User: The target is an ASCH domain-containing protein from Micrococcales.

Target sequence: MGACSHPDSAPQRLLRFHPGYYESTVSGQKTLTVRWQESHSPGPALAYFEHTEHGPLPVDITSVDTCRLSELTPQLLHLREGSSVDSYVANLRKHYPTMPQDARVDIVTFRLSAPNI

Starting minibinder: NEILRALLRMGEMFLKENYSGEDLYYLIIGLAYASGIKVTKKEKKAAEKYKNDSEIMKKKAKEMVEKARKILAQ

In silico complex, binder last:
């Protein structure tokens, strides 16, 4: 338990998503995801949609910002009008059942890497 | 194809750096799909046992990068 972390083999460049997020991600509408206990850093990455017929999409992680769940706002999460932070966090807890009540999470901002000409 | 070009650039960078076998595995899958090659669920499962072997994944990734270059060159 008291040893340093073990992230030193090679950086992990994969963002996993539920398949329902494919259309919003490929259209460019989805540009962030909130992660708990996943070490990410800016740079090239692959967005993988589980159980889908689509291959991973090339993305660029543009920022990783750490905050507490209690600090989340609709603006920080780019929520549409009518969507609530509470609903977003409730969905997040489905993916992380052991997440503490006011966990520190990372807001991972990304964009598709395909050139736009 | 814009997605294939982006994946090719990413693959060239991954091969220059020391990325994990798992990162290379997902790059290979991305290159295959963007090149019009369907990857079945059975094929993905068979390949998963090697994704922690970075040398095998580097060899496969080099092959896929070369295929992508040929497709883009026509």
């Amino acid at each position: 338990m008291g040893a340093c972390s073990h992230p030193d083999s090679a950086p992990q460049r994969l963002l996993r998503f539920h398949p329902g997020y494919y259309e919003s991600t490929v259209s460019g509408q989805k540009t962030l995801t909130v992660r708990w206990q996943e070490s990410h850093s800016p740079g090239p990455a692959l967005a993988y949609f589980e159980h889908t017929e689509h291959g991973p999409l090339p993305v660029d992680i543009t920022s990783v910002d750490t905050c507490r769940l209690s600090e989340l706002t609709p603006q920080l999460l780019h929520l549409r009008e009518g969507s609530s932070v509470d609903s977003y966090v409730a969905n997040l807890r489905k993916h992380y059942p052991t997440m503490p009540q006011d966990a520190r999470v990372d807001i991972v901002t990304f964009r598709l890497s395909a050139p736009n000409i | 194809n814009e997605i294939l070009r982006a994946l090719l650039r990413m693959g060239e960078m991954f091969l220059k750096e020391n990325y994990s076998g798992e990162d290379l595995y997902y790059l290979i899958i991305g290159l295959a799909y963007a090149s019009g090659i369907k990857v079945t669920k059975k094929e993905k499962k068979a390949a998963e046992k090697y994704k922690n072997d970075s040398e095998i994944m580097k060899k496969k990734a080099k092959e896929m990068v070369e295929k992508a270059r040929k497709i883009l060159a026509q």

Every structure and binding outcome here is predicted, and none is measured.

The first round makes two binder substitutions, M10W and I29P. M10, in helix 1, lies against target P44, A45, L46 and P58, while I29, in helix 2, touches target P56. Does the pair reduce predicted affinity?

Model: Yes, predicted affinity drops sharply, and the starting design stays. The binder has no reliable placement, so its new contacts are unknown. Proline may disrupt helix 2, and tryptophan may be too bulky for the methionine's site, but their effects cannot be separated.

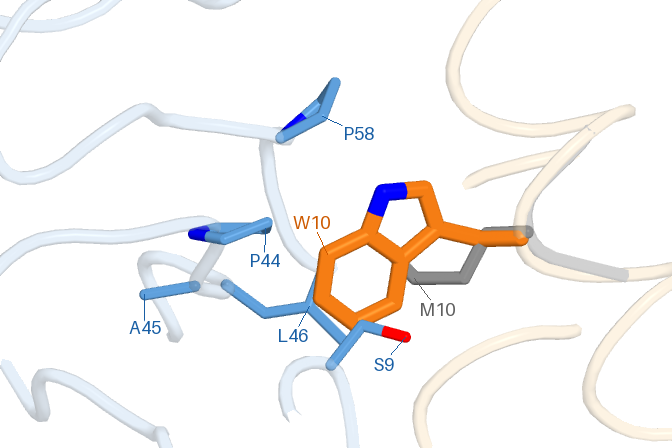
M10W near target P44, A45, L46 and P58, with the old binder overlaid on the new pose, the old side chain gray, the new one orange and target residues blue. Dashes in these pictures mark polar contacts in a single prediction; the description keeps to bonds found in a majority of the models.

User: Binder I3, in helix 1, rests on target P58. Does I3Q strengthen or weaken the modelled complex?

Model: It does neither to any clear degree, so I3 stays. Glutamine still meets P58, which suggests that this contact does not need a strictly hydrophobic side chain.

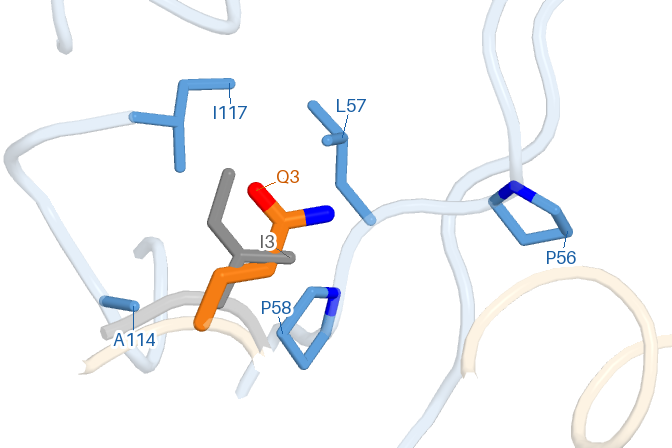
I3Q with target P56, L57, P58, A114 and I117.

User: Next come E2L and L27E. Binder E2, in helix 1, touches target P115, and L27, in helix 2, grazes target L46. Is this bad news for predicted binding?

Model: Yes, the prediction is very bad news, and neither substitution is kept. No dependable bound arrangement emerges. Putting a charge at position 27, near a hydrophobic target residue, may be costly, although E2L could also contribute.

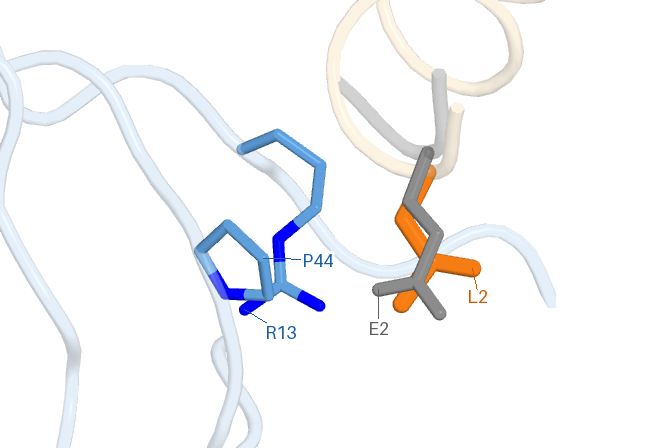
E2L with target R13 and P44, the old binder overlaid on the new pose.

User: Binder D23, in helix 2, sits against target R13. True or false: D23E strengthens predicted binding.

Model: True, predicted binding improves, and this becomes the best design so far. E23 forms a salt bridge with target R13 and also touches P11 and L14. The extra methylene probably gives the carboxylate the reach to pair with arginine. Elsewhere, binder F14 meets target L46, binder E22 meets target L14, and binder Y19 hydrogen-bonds to R13, while binder Y26 loses its hydrogen bond to target R16.

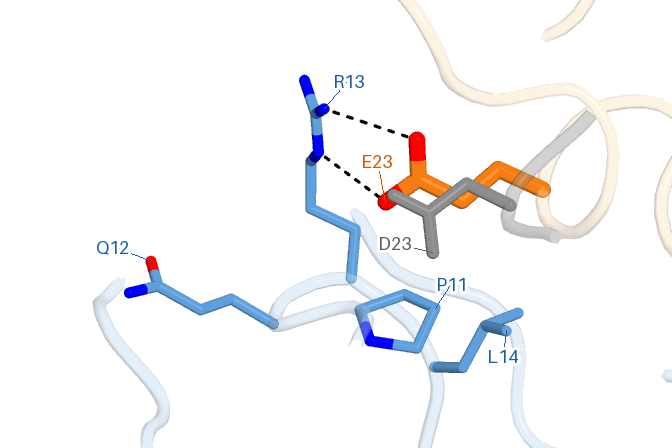
D23E with target P11, Q12, R13 and L14.

User: In that design, binder E22 in helix 2 touches target P11 and L14 and lies near the like charge of target D8. Does E22A reduce predicted affinity?

Model: No, predicted affinity seems steady, and E22 stays. Alanine only brushes P11 and L14. Binder F14 loses target L46, and target R13 loses both its hydrogen bond with binder Y19 and its salt bridge with binder E23. Relief of the repulsion from D8 may offset those losses.

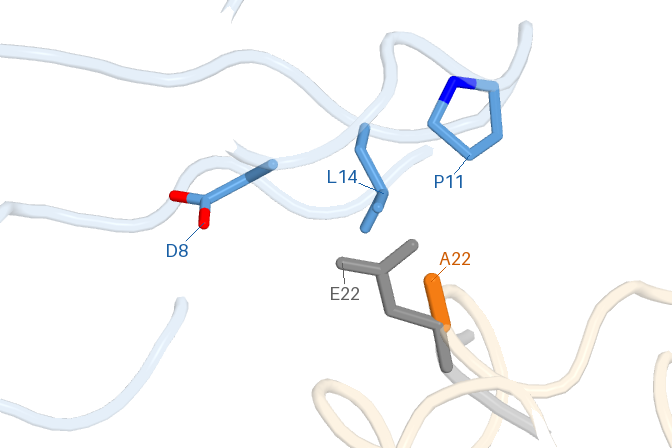
E22A with target D8, P11 and L14.

User: This round pairs E2F with Y26K. Binder E2 now just skims target P115, while Y26, in helix 2, lies against target L14, Y48 and P56. Does the pair strengthen or weaken the modelled complex?

Model: It weakens the modelled complex greatly and is dropped. The binder cannot be placed with confidence. Lysine seems a poor replacement for a ring on that largely nonpolar patch, but this round cannot distinguish its effect from that of E2F.

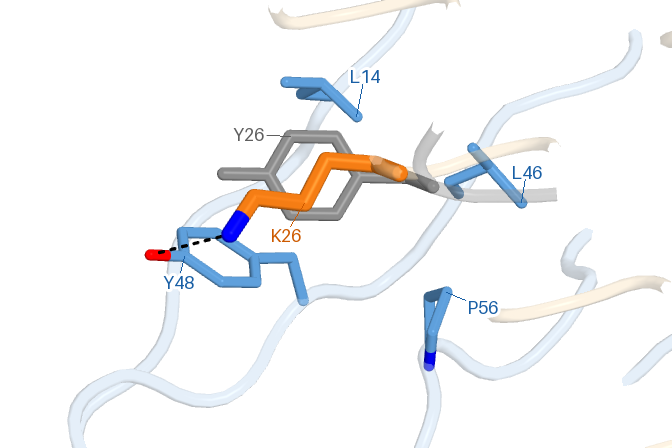
Y26K with target L14, L46, Y48 and P56.

User: Y26F changes the same binder tyrosine that covers target L14, Y48 and P56. Is it bad news for predicted binding?

Model: No, the prediction is neither good nor bad, so Y26 remains. Phenylalanine keeps the same partners, though binder E23 loses touch with target P11. The ring appears to do the work here, with the hydroxyl dispensable.

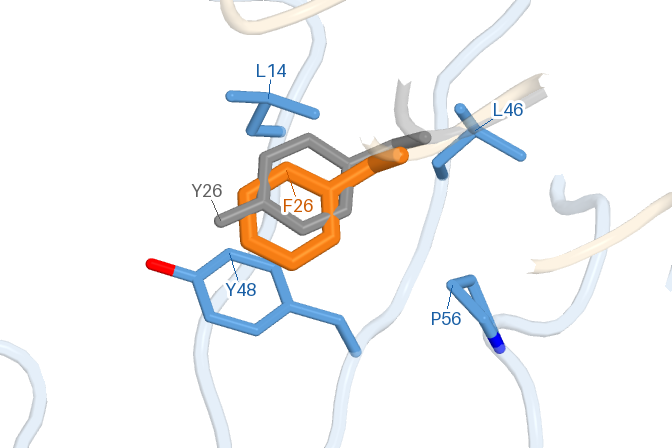
Y26F with target L14, L46, Y48 and P56.

User: Binder F14, in helix 1, touches target L46, and Y19, in the following loop, leans on target R13 and hydrogen-bonds to it. True or false: F14W with Y19A strengthens predicted binding.

Model: True, predicted binding improves, and both join D23E in the best design so far. W14 touches both R13 and L46, while A19 hardly reaches R13. The larger indole may take over the tyrosine's packing against arginine, with alanine making room. Neither substitution is tried alone, so the gain belongs to the pair.

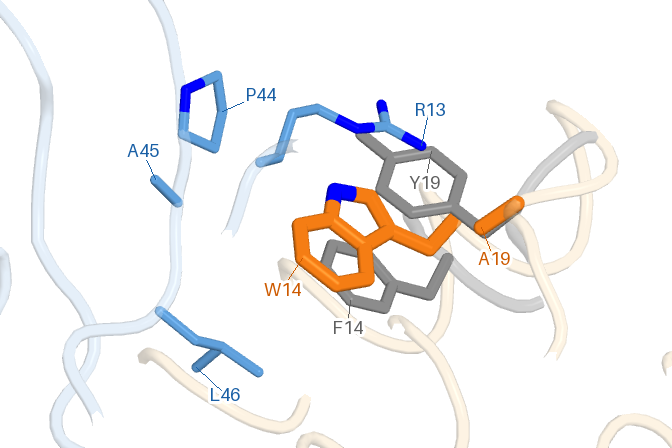
F14W and Y19A with target R13, P44, A45 and L46.

User: In binder helix 2, G30 grazes target P56, and Y33 lies along the target loop at E53, H54 and G55. Does G30A with Y33H reduce predicted affinity?

Model: No, predicted affinity holds about level, and the pair is not carried forward. A30 settles against P56, and H33 touches G55 and hydrogen-bonds to the backbone of E53. These gains may balance the loss of tyrosine's broader coverage of the loop.

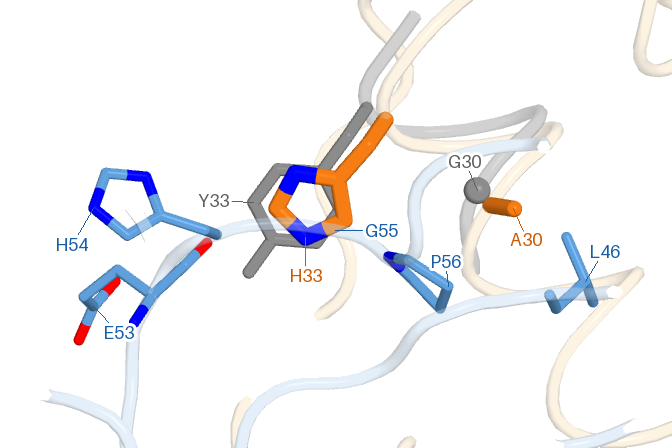
Y33H and G30A with target E53, H54, G55 and P56.

User: Binder R9, in helix 1, has no consistent target contact. Binder E23 touches target R13 and L14, with both a salt bridge to R13 and a hydrogen bond to its backbone. Does R9L with E23R strengthen or weaken the modelled complex?

Model: It leaves the modelled complex much weaker, so both are discarded. L9 also finds no lasting partner. R23 still touches R13 and L14, but now sets positive charge beside positive charge, and a salt bridge from binder E17 to R13 disappears too. Charge reversal is the likeliest cause, though an effect of R9L cannot be excluded.

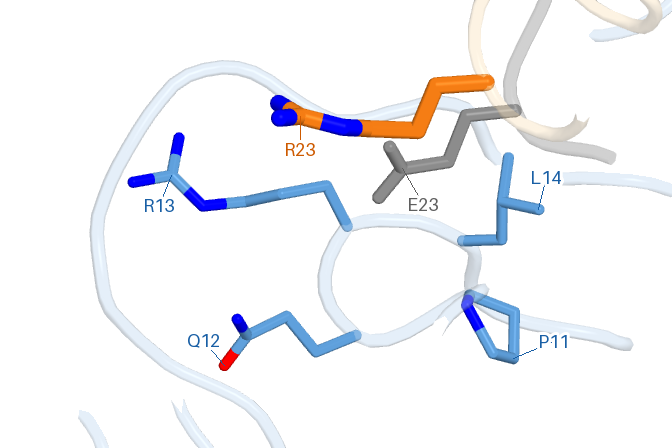
E23R with target P11, Q12, R13 and L14.

User: In the best design so far, binder I3 touches target P58 and I117. Is I3R bad news for predicted binding?

Model: No, predicted binding is much the same, and I3 stays. Arginine lies against target L57 and P58. Its aliphatic stem can probably stand in for isoleucine, in line with the tolerance for glutamine here.

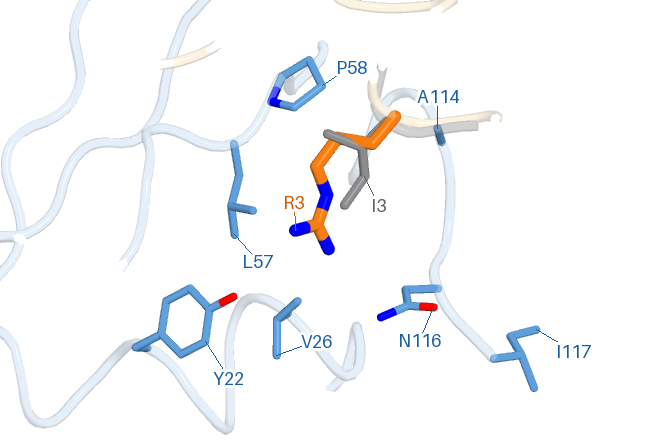
I3R with target L57, P58, A114 and I117.

User: Binder E2 lightly brushes target A114 and I117, and binder L27 does the same to target L46. True or false: E2L with L27F strengthens predicted binding.

Model: False; predicted binding gets weaker, and the pair is dropped. L2 rests on target P115, while F27 still only grazes L46. These contacts do not explain the decline. The rigid ring might disturb the binder's own packing, but either substitution could be responsible.

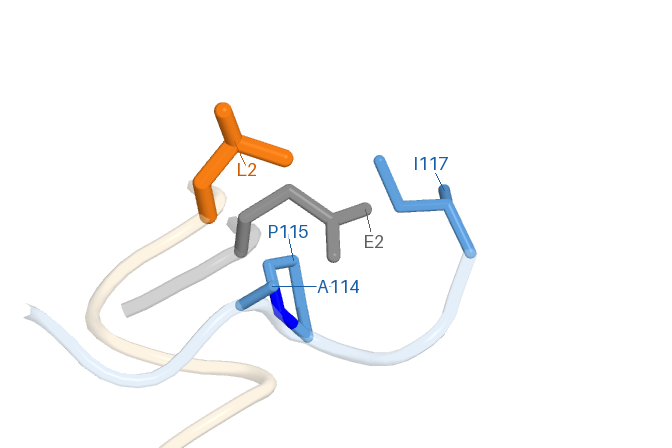
E2L with target A114, P115 and I117.

User: Binder L72, in helix 4, makes no regular contact with the target. Does L72A reduce predicted affinity?

Model: No, predicted affinity seems steady, and L72 is retained. Alanine has no regular target contact either, so the position probably matters little to the interface.

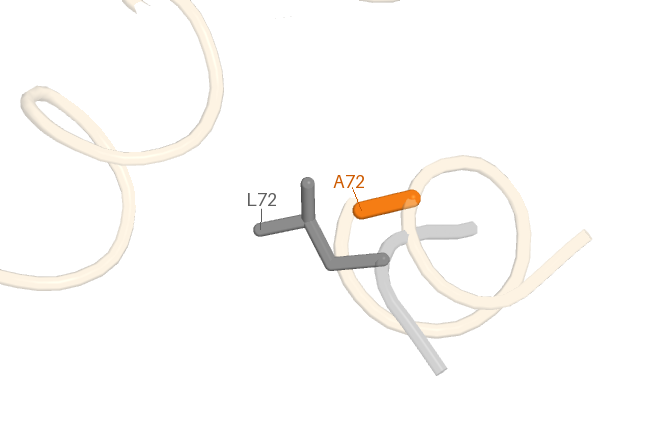
L72A, with no target residue close enough to be drawn.

User: Back at binder L27, which just reaches target L46, does L27M strengthen or weaken the modelled complex?

Model: It does neither, so leucine stays. Methionine makes fuller contact with L46, without a clear predicted benefit. A flexible hydrophobic side chain seems acceptable here, but an added contact need not mean a better design.

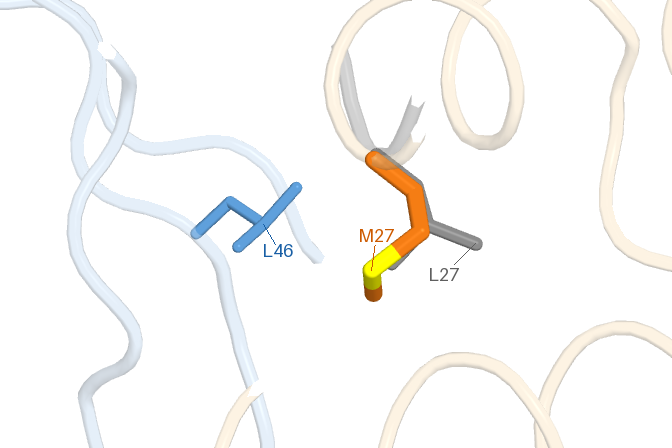
L27M with target L46.

User: Now Y26K comes alone, replacing the binder ring that rests on target L14, Y48 and P56. Is it bad news for predicted binding?

Model: Yes, predicted binding weakens, and Y26 is kept. Lysine still touches L14 and Y48 but loses P56. Since phenylalanine is tolerated, the patch probably favors a broad, uncharged ring over a narrow, charged chain. The decline is smaller than with E2F alongside, though that round also lacks F14W and Y19A, so the difference cannot be assigned to E2F.

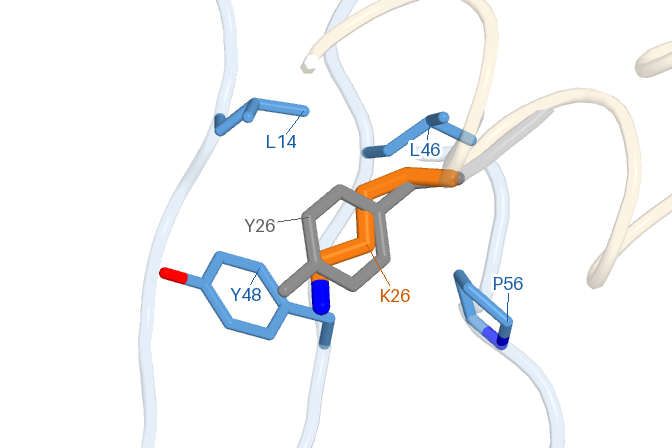
Y26K with target L14, L46, Y48 and P56.

User: Binder E2 skims target A114 and I117, and binder I3 sits on target P58 and I117. True or false: E2A with I3R strengthens predicted binding.

Model: False; predicted binding is essentially unchanged, and neither is adopted. A2 touches target P115, and R3 again meets target L57 and P58. As I3R alone is also neutral, the glutamate at position 2 appears unnecessary.

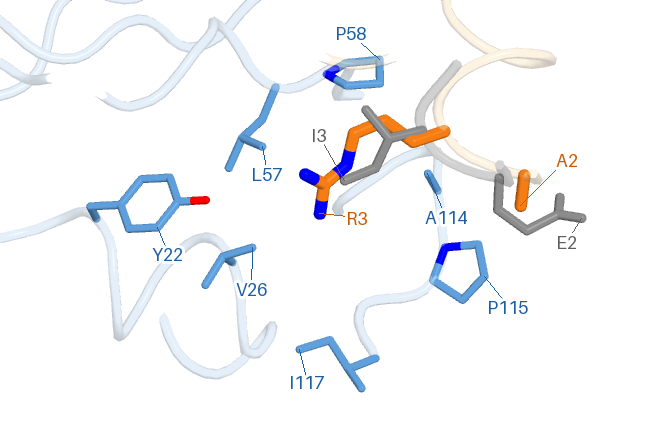
I3R and E2A with target L57, P58, A114, P115 and I117.

User: Binder W14 spans target R13 and L46. Binder E23 touches target L14 and holds R13 through its salt bridge and backbone hydrogen bond. Does W14Q with E23R reduce predicted affinity?

Model: Yes, predicted affinity falls steeply, and the best design so far stands. There is no trustworthy bound structure from which to read contacts. The pair probably undermines the R13 site in two ways, removing an aromatic surface and turning attraction into repulsion, though their shares are unknown.

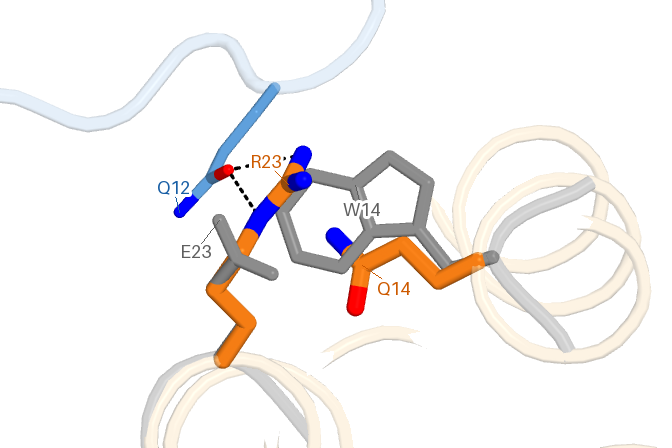
E23R and W14Q with target Q12, the old binder overlaid on the new pose.

User: Which design is best overall?

Model: It is the one carrying D23E, F14W and Y19A, which is predicted to bind far better than the start and has a confidently modelled interface.

Final sequence: NEILRALLRMGEMWLKENASGEELYYLIIGLAYASGIKVTKKEKKAAEKYKNDSEIMKKKAKEMVEKARKILAQ

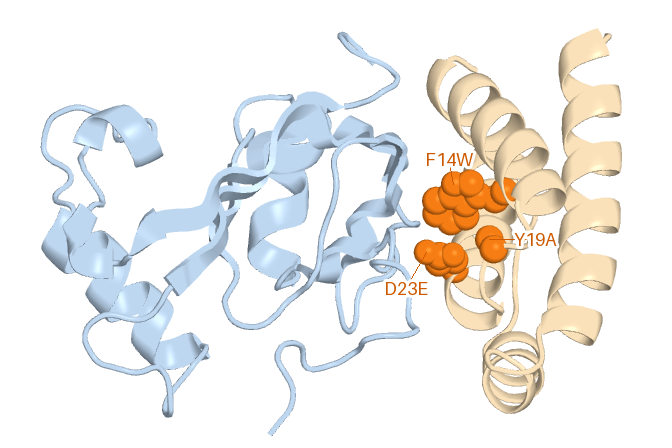
The whole final complex, with the target pale blue, the binder pale orange and the side chains changed by F14W, Y19A and D23E as orange spheres.

User: What does this target want from a binder?

Model: The predictions favor surrounding target R13 with negative charge and an aromatic surface. Glutamate at binder position 23 does better than aspartate, and binder E17 supplies another salt bridge. Tryptophan at 14, together with alanine at 19, is favored and spans target R13 and L46.

They also favor nonpolar cover for the neighboring surface. Binder position 26 suits tyrosine or phenylalanine against target L14, Y48 and P56. Binder A6, L7, M10 and M13 together cover target P44, A45, L46 and P58, binder I29 meets target P56, and binder Y33 lines the target loop from E53 to G55, though none of these is varied alone. Binder positions 3, 22 and 72 tolerate the replacements tried, and 27 accepts leucine or methionine.

The predictions argue against lysine at binder position 26 and, from paired substitutions, arginine at 23. Other suspects, also seen only in pairs, are proline at 29, tryptophan at 10, glutamine at 14, glutamate or phenylalanine at 27, and large hydrophobic side chains at 2.